Engineer: The target is a sigma-70 family RNA polymerase sigma factor from Clostridium, possibly just one domain of it: MKNYDKIQVLVTKSKSGEDTAFEELLKHFKPLIIIQARDIYANGYDLDDLIQIGAIALFKAILAYDATNENFSNYATAAIKNNLKNLTFFRMKS

The starting binder is a nanobody, numbered sequentially along its chain: EVQLVESGGGLVQAGGSLRLSCVASGINIESQPTAWYRQPPGNERDWVATIEDGRTLYADSVKGRFTVSRDNAKNTLYLQMNSLEPEDTATYYCWDQSNEIWGQGTLVTVSS

Predicted structure:
Amino acid sequence: MKNYDKIQVLVTKSKSGEDTAFEELLKHFKPLIIIQARDIYANGYDLDDLIQIGAIALFKAILAYDATNENFSNYATAAIKNNLKNLTFFRMKS
Amino acid sequence: EVQLVESGGGLVQAGGSLRLSCVASGINIESQPTAWYRQPPGNERDWVATIEDGRTLYADSVKGRFTVSRDNAKNTLYLQMNSLEPEDTATYYCWDQSNEIWGQGTLVTVSS
């Protein structure tokens, strides 16, 4: 039942440090994060690690988002995809 | 303007099947993350399935029974629902992540 105005409210609340708003945004983006994470082959990373990297990418996107040219969902999707794609297949977690 | 219109809901007996459709206009859904959600009576809207670029993910409660697919020529998202249970009773919504837009929903009622 979320719409554009609802997502913008959650982004604003998350920027101000409301953990429940971030958890709602994460719940909404988690299927995309999982789909993207499953396509990443990175030595030393399991699926849960990659999902966590996607969640961190969402958090960073919330902090950086400026509603000038594109809605939050497009911005966040690009951030998630780019952060996961930047991992190498052979990167080792240390 | 982006618009999503769901159809195909109705009353069905437990064990039955239905196929829901979501016709999109104003976007090409081929490469867009699109999803089905459902809202059981008196409950929150729950995620059911997502498709993005031919890749699919399902909620555990529907895995093996439901299939999400796309017909790109018709710009239409489908949800094939098999082996329906009374717990599947809900209003089903189509969602487009890129435009953050919902359809108006289609009611599915599964009777025992």

Analyst: Every structure and outcome here comes from computation, not from an assay.

Engineer: Is the E52->Y mutant, in the binder's CDR2, a poorer binder than the starting design?

Analyst: No, it is predicted to be equivalent. E52 hydrogen-bonds to target Q36 and forms a salt bridge with K81. Tyrosine gives up both and lies against target L32, I35 and Q36. Binder P33 also reaches L32, while binder Q97 loses its hydrogen bond to target T77. Gains and losses seem to cancel, so the starting design remains the template, our best so far.

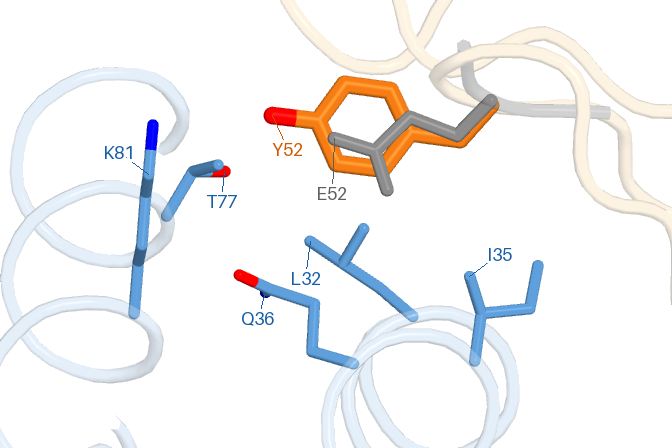
E52->Y near target L32, I35, Q36 and K81, with the old side chain gray, the new one orange and target residues blue. The close-ups each come from a single predicted structure, whose polar contacts are dashed; some don't hold up in repeat predictions, and the text doesn't count them.

Engineer: Is S98->W, in CDR3, an upgrade or a downgrade?

Analyst: A predicted downgrade. Tryptophan keeps serine's backbone hydrogen bond to target N71 and a hydrogen bond to N74, and adds packing against N74. Binder Q97 again lets go of target T77. The large ring may be awkward in this polar spot.

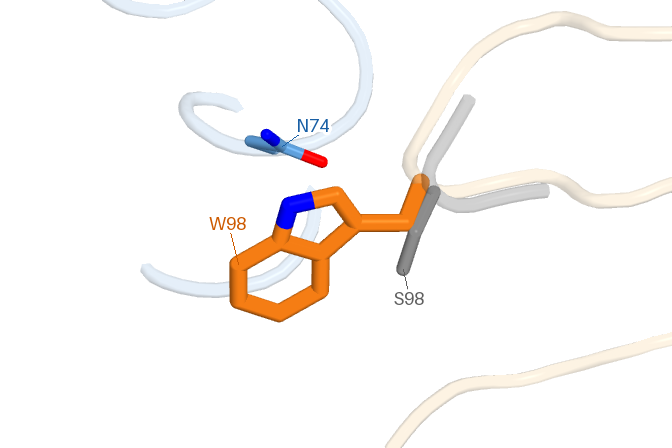
S98->W beside target N74.

Engineer: Would you expect P33->A, in CDR1, to destabilise the complex?

Analyst: No, the complex is predicted to be stabilised. Proline makes no consistent contact, and alanine only grazes target L32, which hardly explains the gain. Removing proline's ring may let the loop settle more comfortably. This mutant becomes the template.

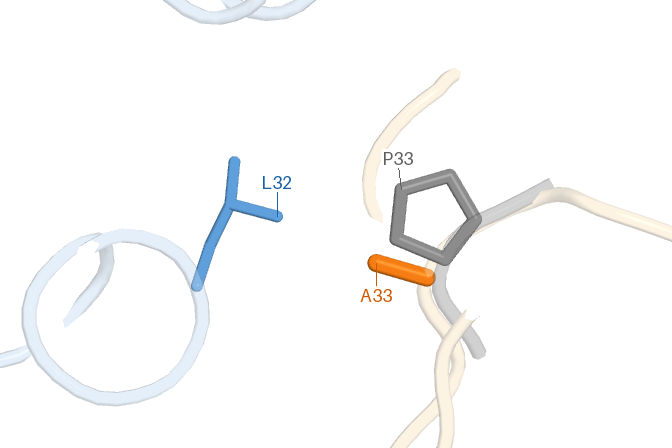
P33->A beside target L32.

Engineer: With A33 in place, how should E52->Y be ranked against the template?

Analyst: Below it, by prediction. Tyrosine again trades the bonds to target Q36 and K81 for packing on L32, I35 and Q36, and binder Q97 loses T77. In this template E52 already touches L32, so the ring perhaps has less to add.

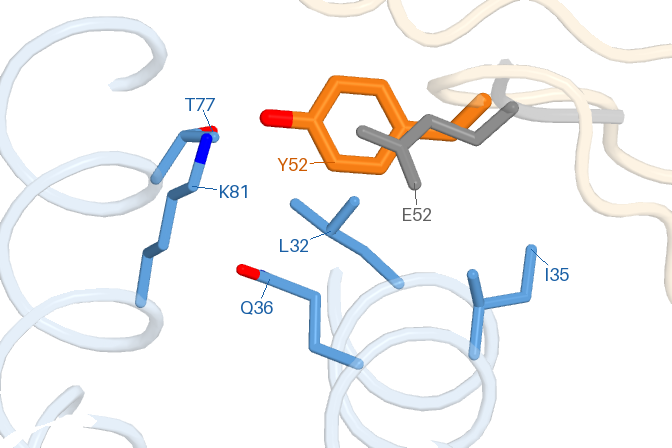
E52->Y in the A33 background, with target L32, I35, Q36 and K81.

Engineer: Does S98->F weaken the interaction?

Analyst: Yes, it is predicted to. The backbone bond to target N71 survives, but phenylalanine rests against N74 without hydrogen-bonding to it. Since tryptophan keeps that bond and also fares worse, bulk is the likelier shared problem.

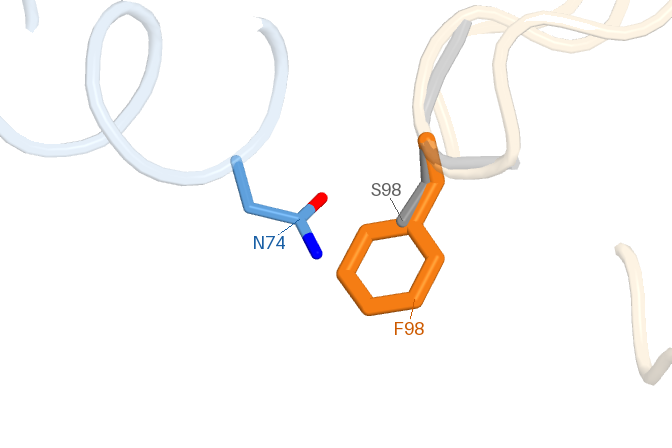
S98->F beside target N74.

Engineer: True or false: R55->K, in CDR2, would outperform the template.

Analyst: False, the prediction is a tie. Lysine keeps the positive charge and reproduces arginine's packing on target I35 and D39, along with the salt bridge to D39. A new backbone hydrogen bond between binder R45 and target N3 brings no evident benefit. R55 stays.

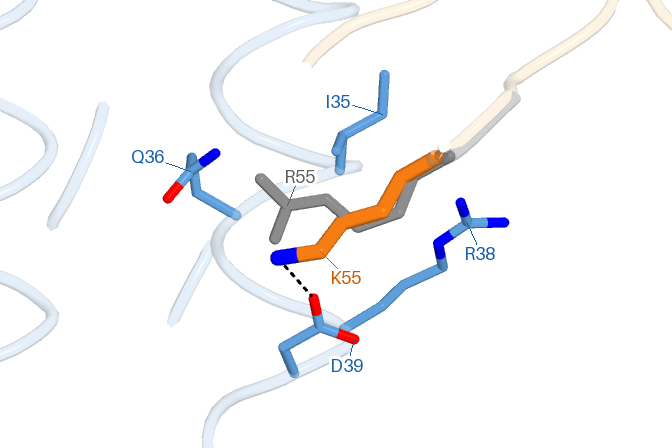
R55->K near target I35 and D39.

Engineer: Is the S98->N mutant a poorer binder?

Analyst: No, it is computed to be equivalent. Asparagine is compact and polar, and keeps serine's bonds to target N71 and N74. Binder Q97 loses its bond to target T77 at no apparent cost, suggesting that bond matters little. The template keeps S98.

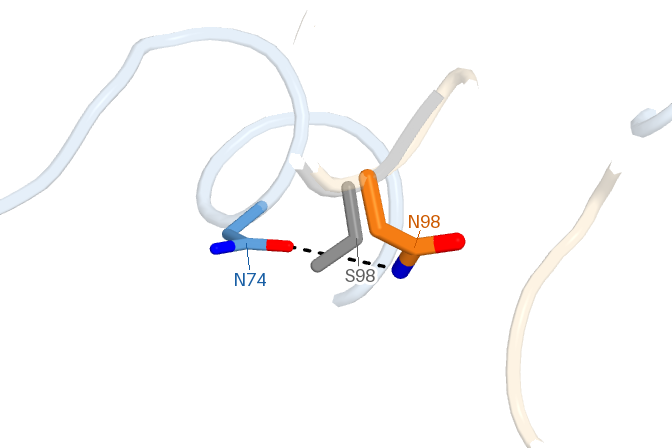
S98->N beside target N74.

Engineer: Is Q97->L, in CDR3, an upgrade or a downgrade?

Analyst: A predicted upgrade. Glutamine lies against target F29 and hydrogen-bonds to T77. Leucine drops that bond, packs against F29, L32 and S73, and gains a backbone hydrogen bond to S73. A nonpolar side chain probably suits the greasy F29 and L32 surface better than an amide does. The template now carries A33 and L97.

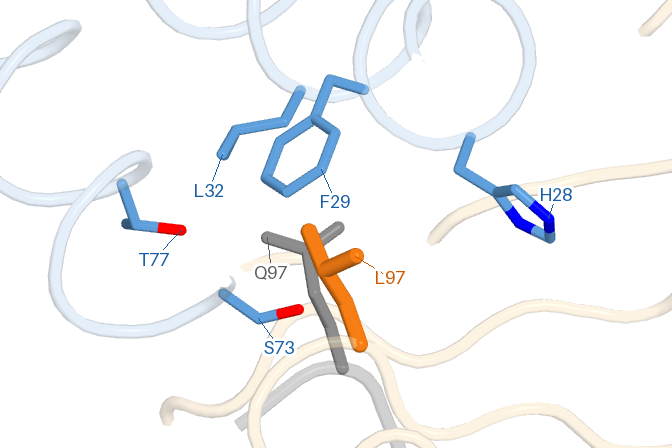
Q97->L among target F29, L32, S73 and T77.

Engineer: Would you expect L97->S to destabilise the complex?

Analyst: Yes, severely, according to the prediction. No reliable binding arrangement emerges, so there are no new contacts to compare. Serine is probably too short to cover target F29, which both leucine and glutamine reach.

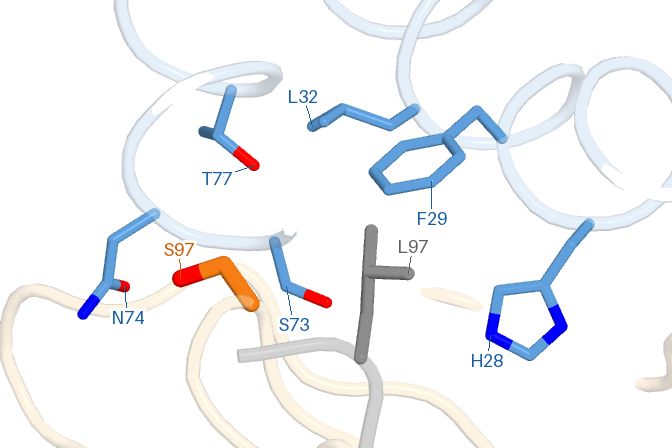
L97->S near target F29, L32 and S73.

Engineer: How should R55->S be ranked against the template?

Analyst: Level with it in the predictions. Arginine's packing on target I35 and salt bridge to D39 give way to faint contact with I35 and R38. The salt bridge therefore looks dispensable, perhaps because water competes well for those charges. The template is unchanged.

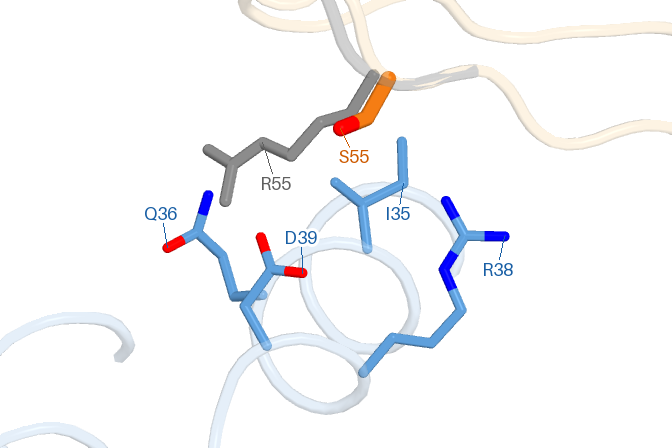
R55->S near target I35, R38 and D39.

Engineer: Does L57->V, in CDR2, weaken the interaction?

Analyst: No, the modelled interaction is essentially unaffected. Valine is shorter but still sits against target P31, I34 and I35, so either aliphatic side chain seems to serve this hydrophobic patch. L57 stays.

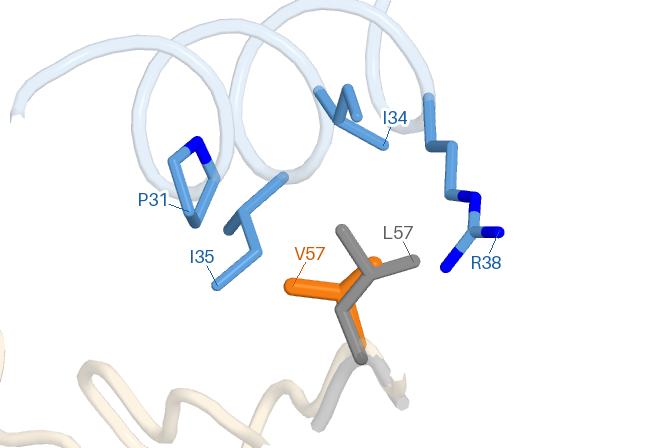
L57->V against target P31, I34 and I35.

Engineer: True or false: with both A33 and L97 present, E52->Y would outperform the template.

Analyst: False, it is predicted to underperform. Tyrosine packs on target L32, I35 and Q36 as before, sacrificing the hydrogen bond to Q36 and the salt bridge to K81. No other contact is lost, which points to those polar bonds as the cost.

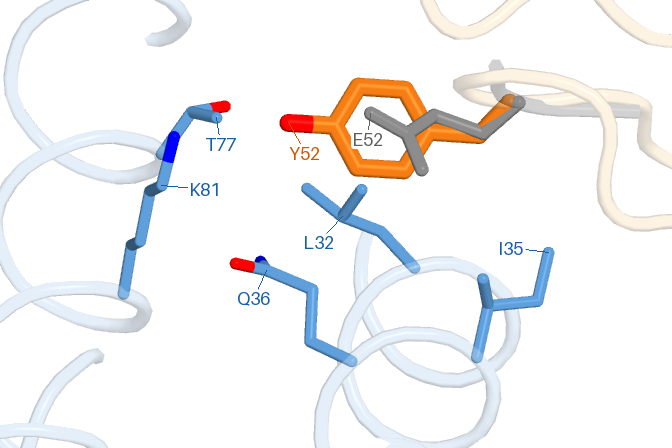
E52->Y in the A33 and L97 background, with target L32, I35, Q36 and K81.

Engineer: Is the E100->M mutant, in CDR3, a poorer binder?

Analyst: Yes, a poorer one by prediction. Glutamate touches target I7, N71 and S73, and hydrogen-bonds to both the backbone and side chain of S73. Methionine loses those bonds and lies against I7, L25 and H28. Binder W95 also leaves target I7, and binder L97 trades packing on S73 for H28. Glutamate seems to anchor the loop.

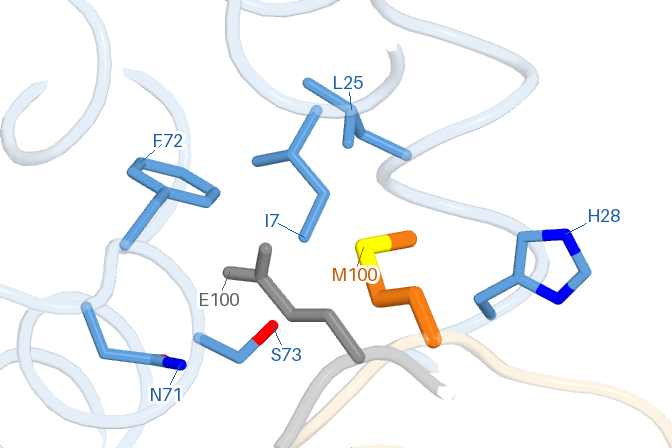
E100->M among target I7, L25, H28, N71 and S73.

Engineer: Is D53->G, in CDR2, an upgrade or a downgrade?

Analyst: Neither, it is a predicted sideways move. Neither aspartate nor glycine makes a lasting contact with the target, so there is little to gain or lose. The template keeps D53.

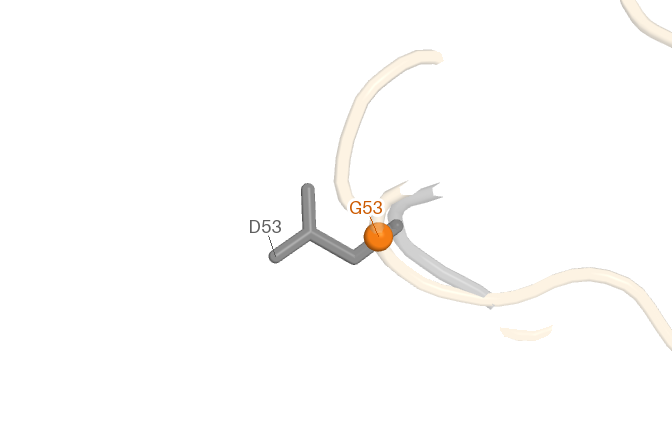
D53->G, with no target residue close enough to be drawn.

Engineer: Would you expect W95->M, in CDR3, to destabilise the complex?

Analyst: Yes, it is predicted to be less stable. Tryptophan spans target I7 and H28, whereas methionine reaches only H28. Binder L97 again shifts its packing from target S73 to H28, and binder W102 picks up target N3. The broad ring probably fills this space in a way a flexible chain cannot.

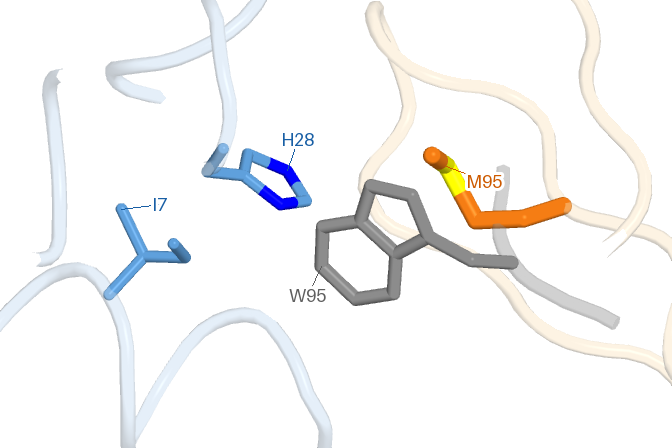
W95->M beside target I7 and H28.

Engineer: How should T50->M, in CDR2, be ranked against the template?

Analyst: Below it, as computed. Methionine keeps threonine's contacts with target P31 and I35 and adds L32. The contacts alone do not explain the drop, though the longer side chain may crowd a snug site.

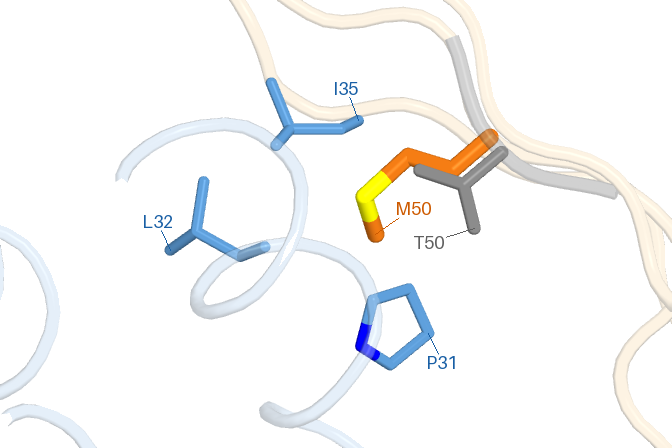
T50->M against target P31, L32 and I35.

Engineer: Does E52->F weaken the interaction?

Analyst: Yes, the predicted weakening is large. Like tyrosine, phenylalanine lies on target L32, I35 and Q36 and forfeits glutamate's bonds to Q36 and K81. Binder W95 also loses target H28, and binder S98 its bond to N74, although binder E100 gains a hydrogen bond to the backbone of target F72. Lacking even tyrosine's hydroxyl, the ring may be a worse neighbour for Q36 and K81.

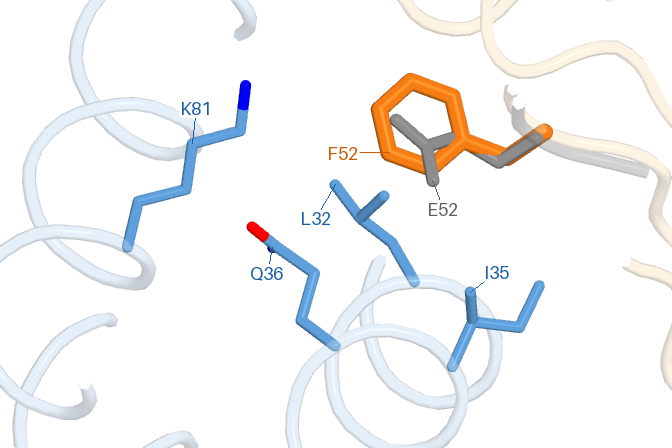
E52->F near target L32, I35, Q36 and K81.

Engineer: True or false: E100->K would outperform the template.

Analyst: False, it is predicted to fall far short, and no trustworthy placement on the target emerges. Lysine reverses the charge, and its side chain cannot accept the hydrogen bonds that glutamate takes from target S73. That plausibly removes the same anchor methionine loses.

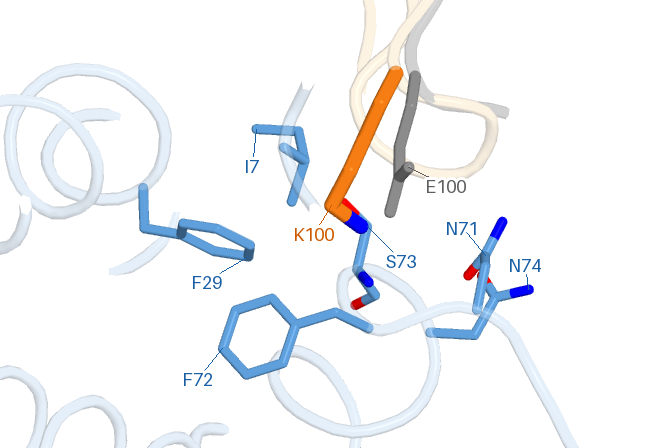
E100->K laid onto the template's pose, near target I7, N71 and S73.

Engineer: Which design comes out best overall?

Analyst: The one carrying P33->A and Q97->L. It is predicted to bind better than the starting design, with moderate confidence in its interface: EVQLVESGGGLVQAGGSLRLSCVASGINIESQATAWYRQPPGNERDWVATIEDGRTLYADSVKGRFTVSRDNAKNTLYLQMNSLEPEDTATYYCWDLSNEIWGQGTLVTVSS

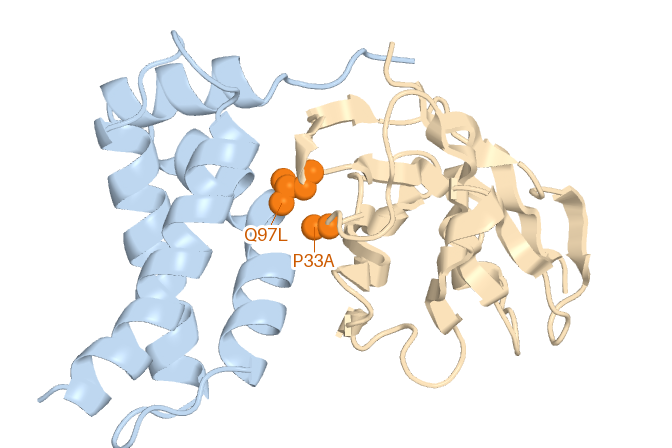
The whole final complex, with the target pale blue, the binder pale orange and the side chains that differ from the start as orange spheres.

Engineer: What does this target want from a binder?

Analyst: The predictions favor hydrophobic cover for its helical surface, held in place by specific polar bonds. For the cover, they favor leucine at binder 97 against target F29 and L32, tryptophan at 95 across I7 and H28, compact threonine at 50 by P31 and I35, and leucine or valine at 57 on P31, I34 and I35. Alanine is preferred to proline at 33.

For the polar bonds, they favor glutamate at binder 52 for target Q36 and K81, glutamate at 100 for S73, and serine or asparagine at 98 for N71 and N74. Binder positions 53 and 55 look tolerant.

The swaps to avoid are aromatic rings at 52 or 98, methionine at 50, 95 or 100, and above all serine at 97, phenylalanine at 52 and lysine at 100, which bring the largest predicted losses.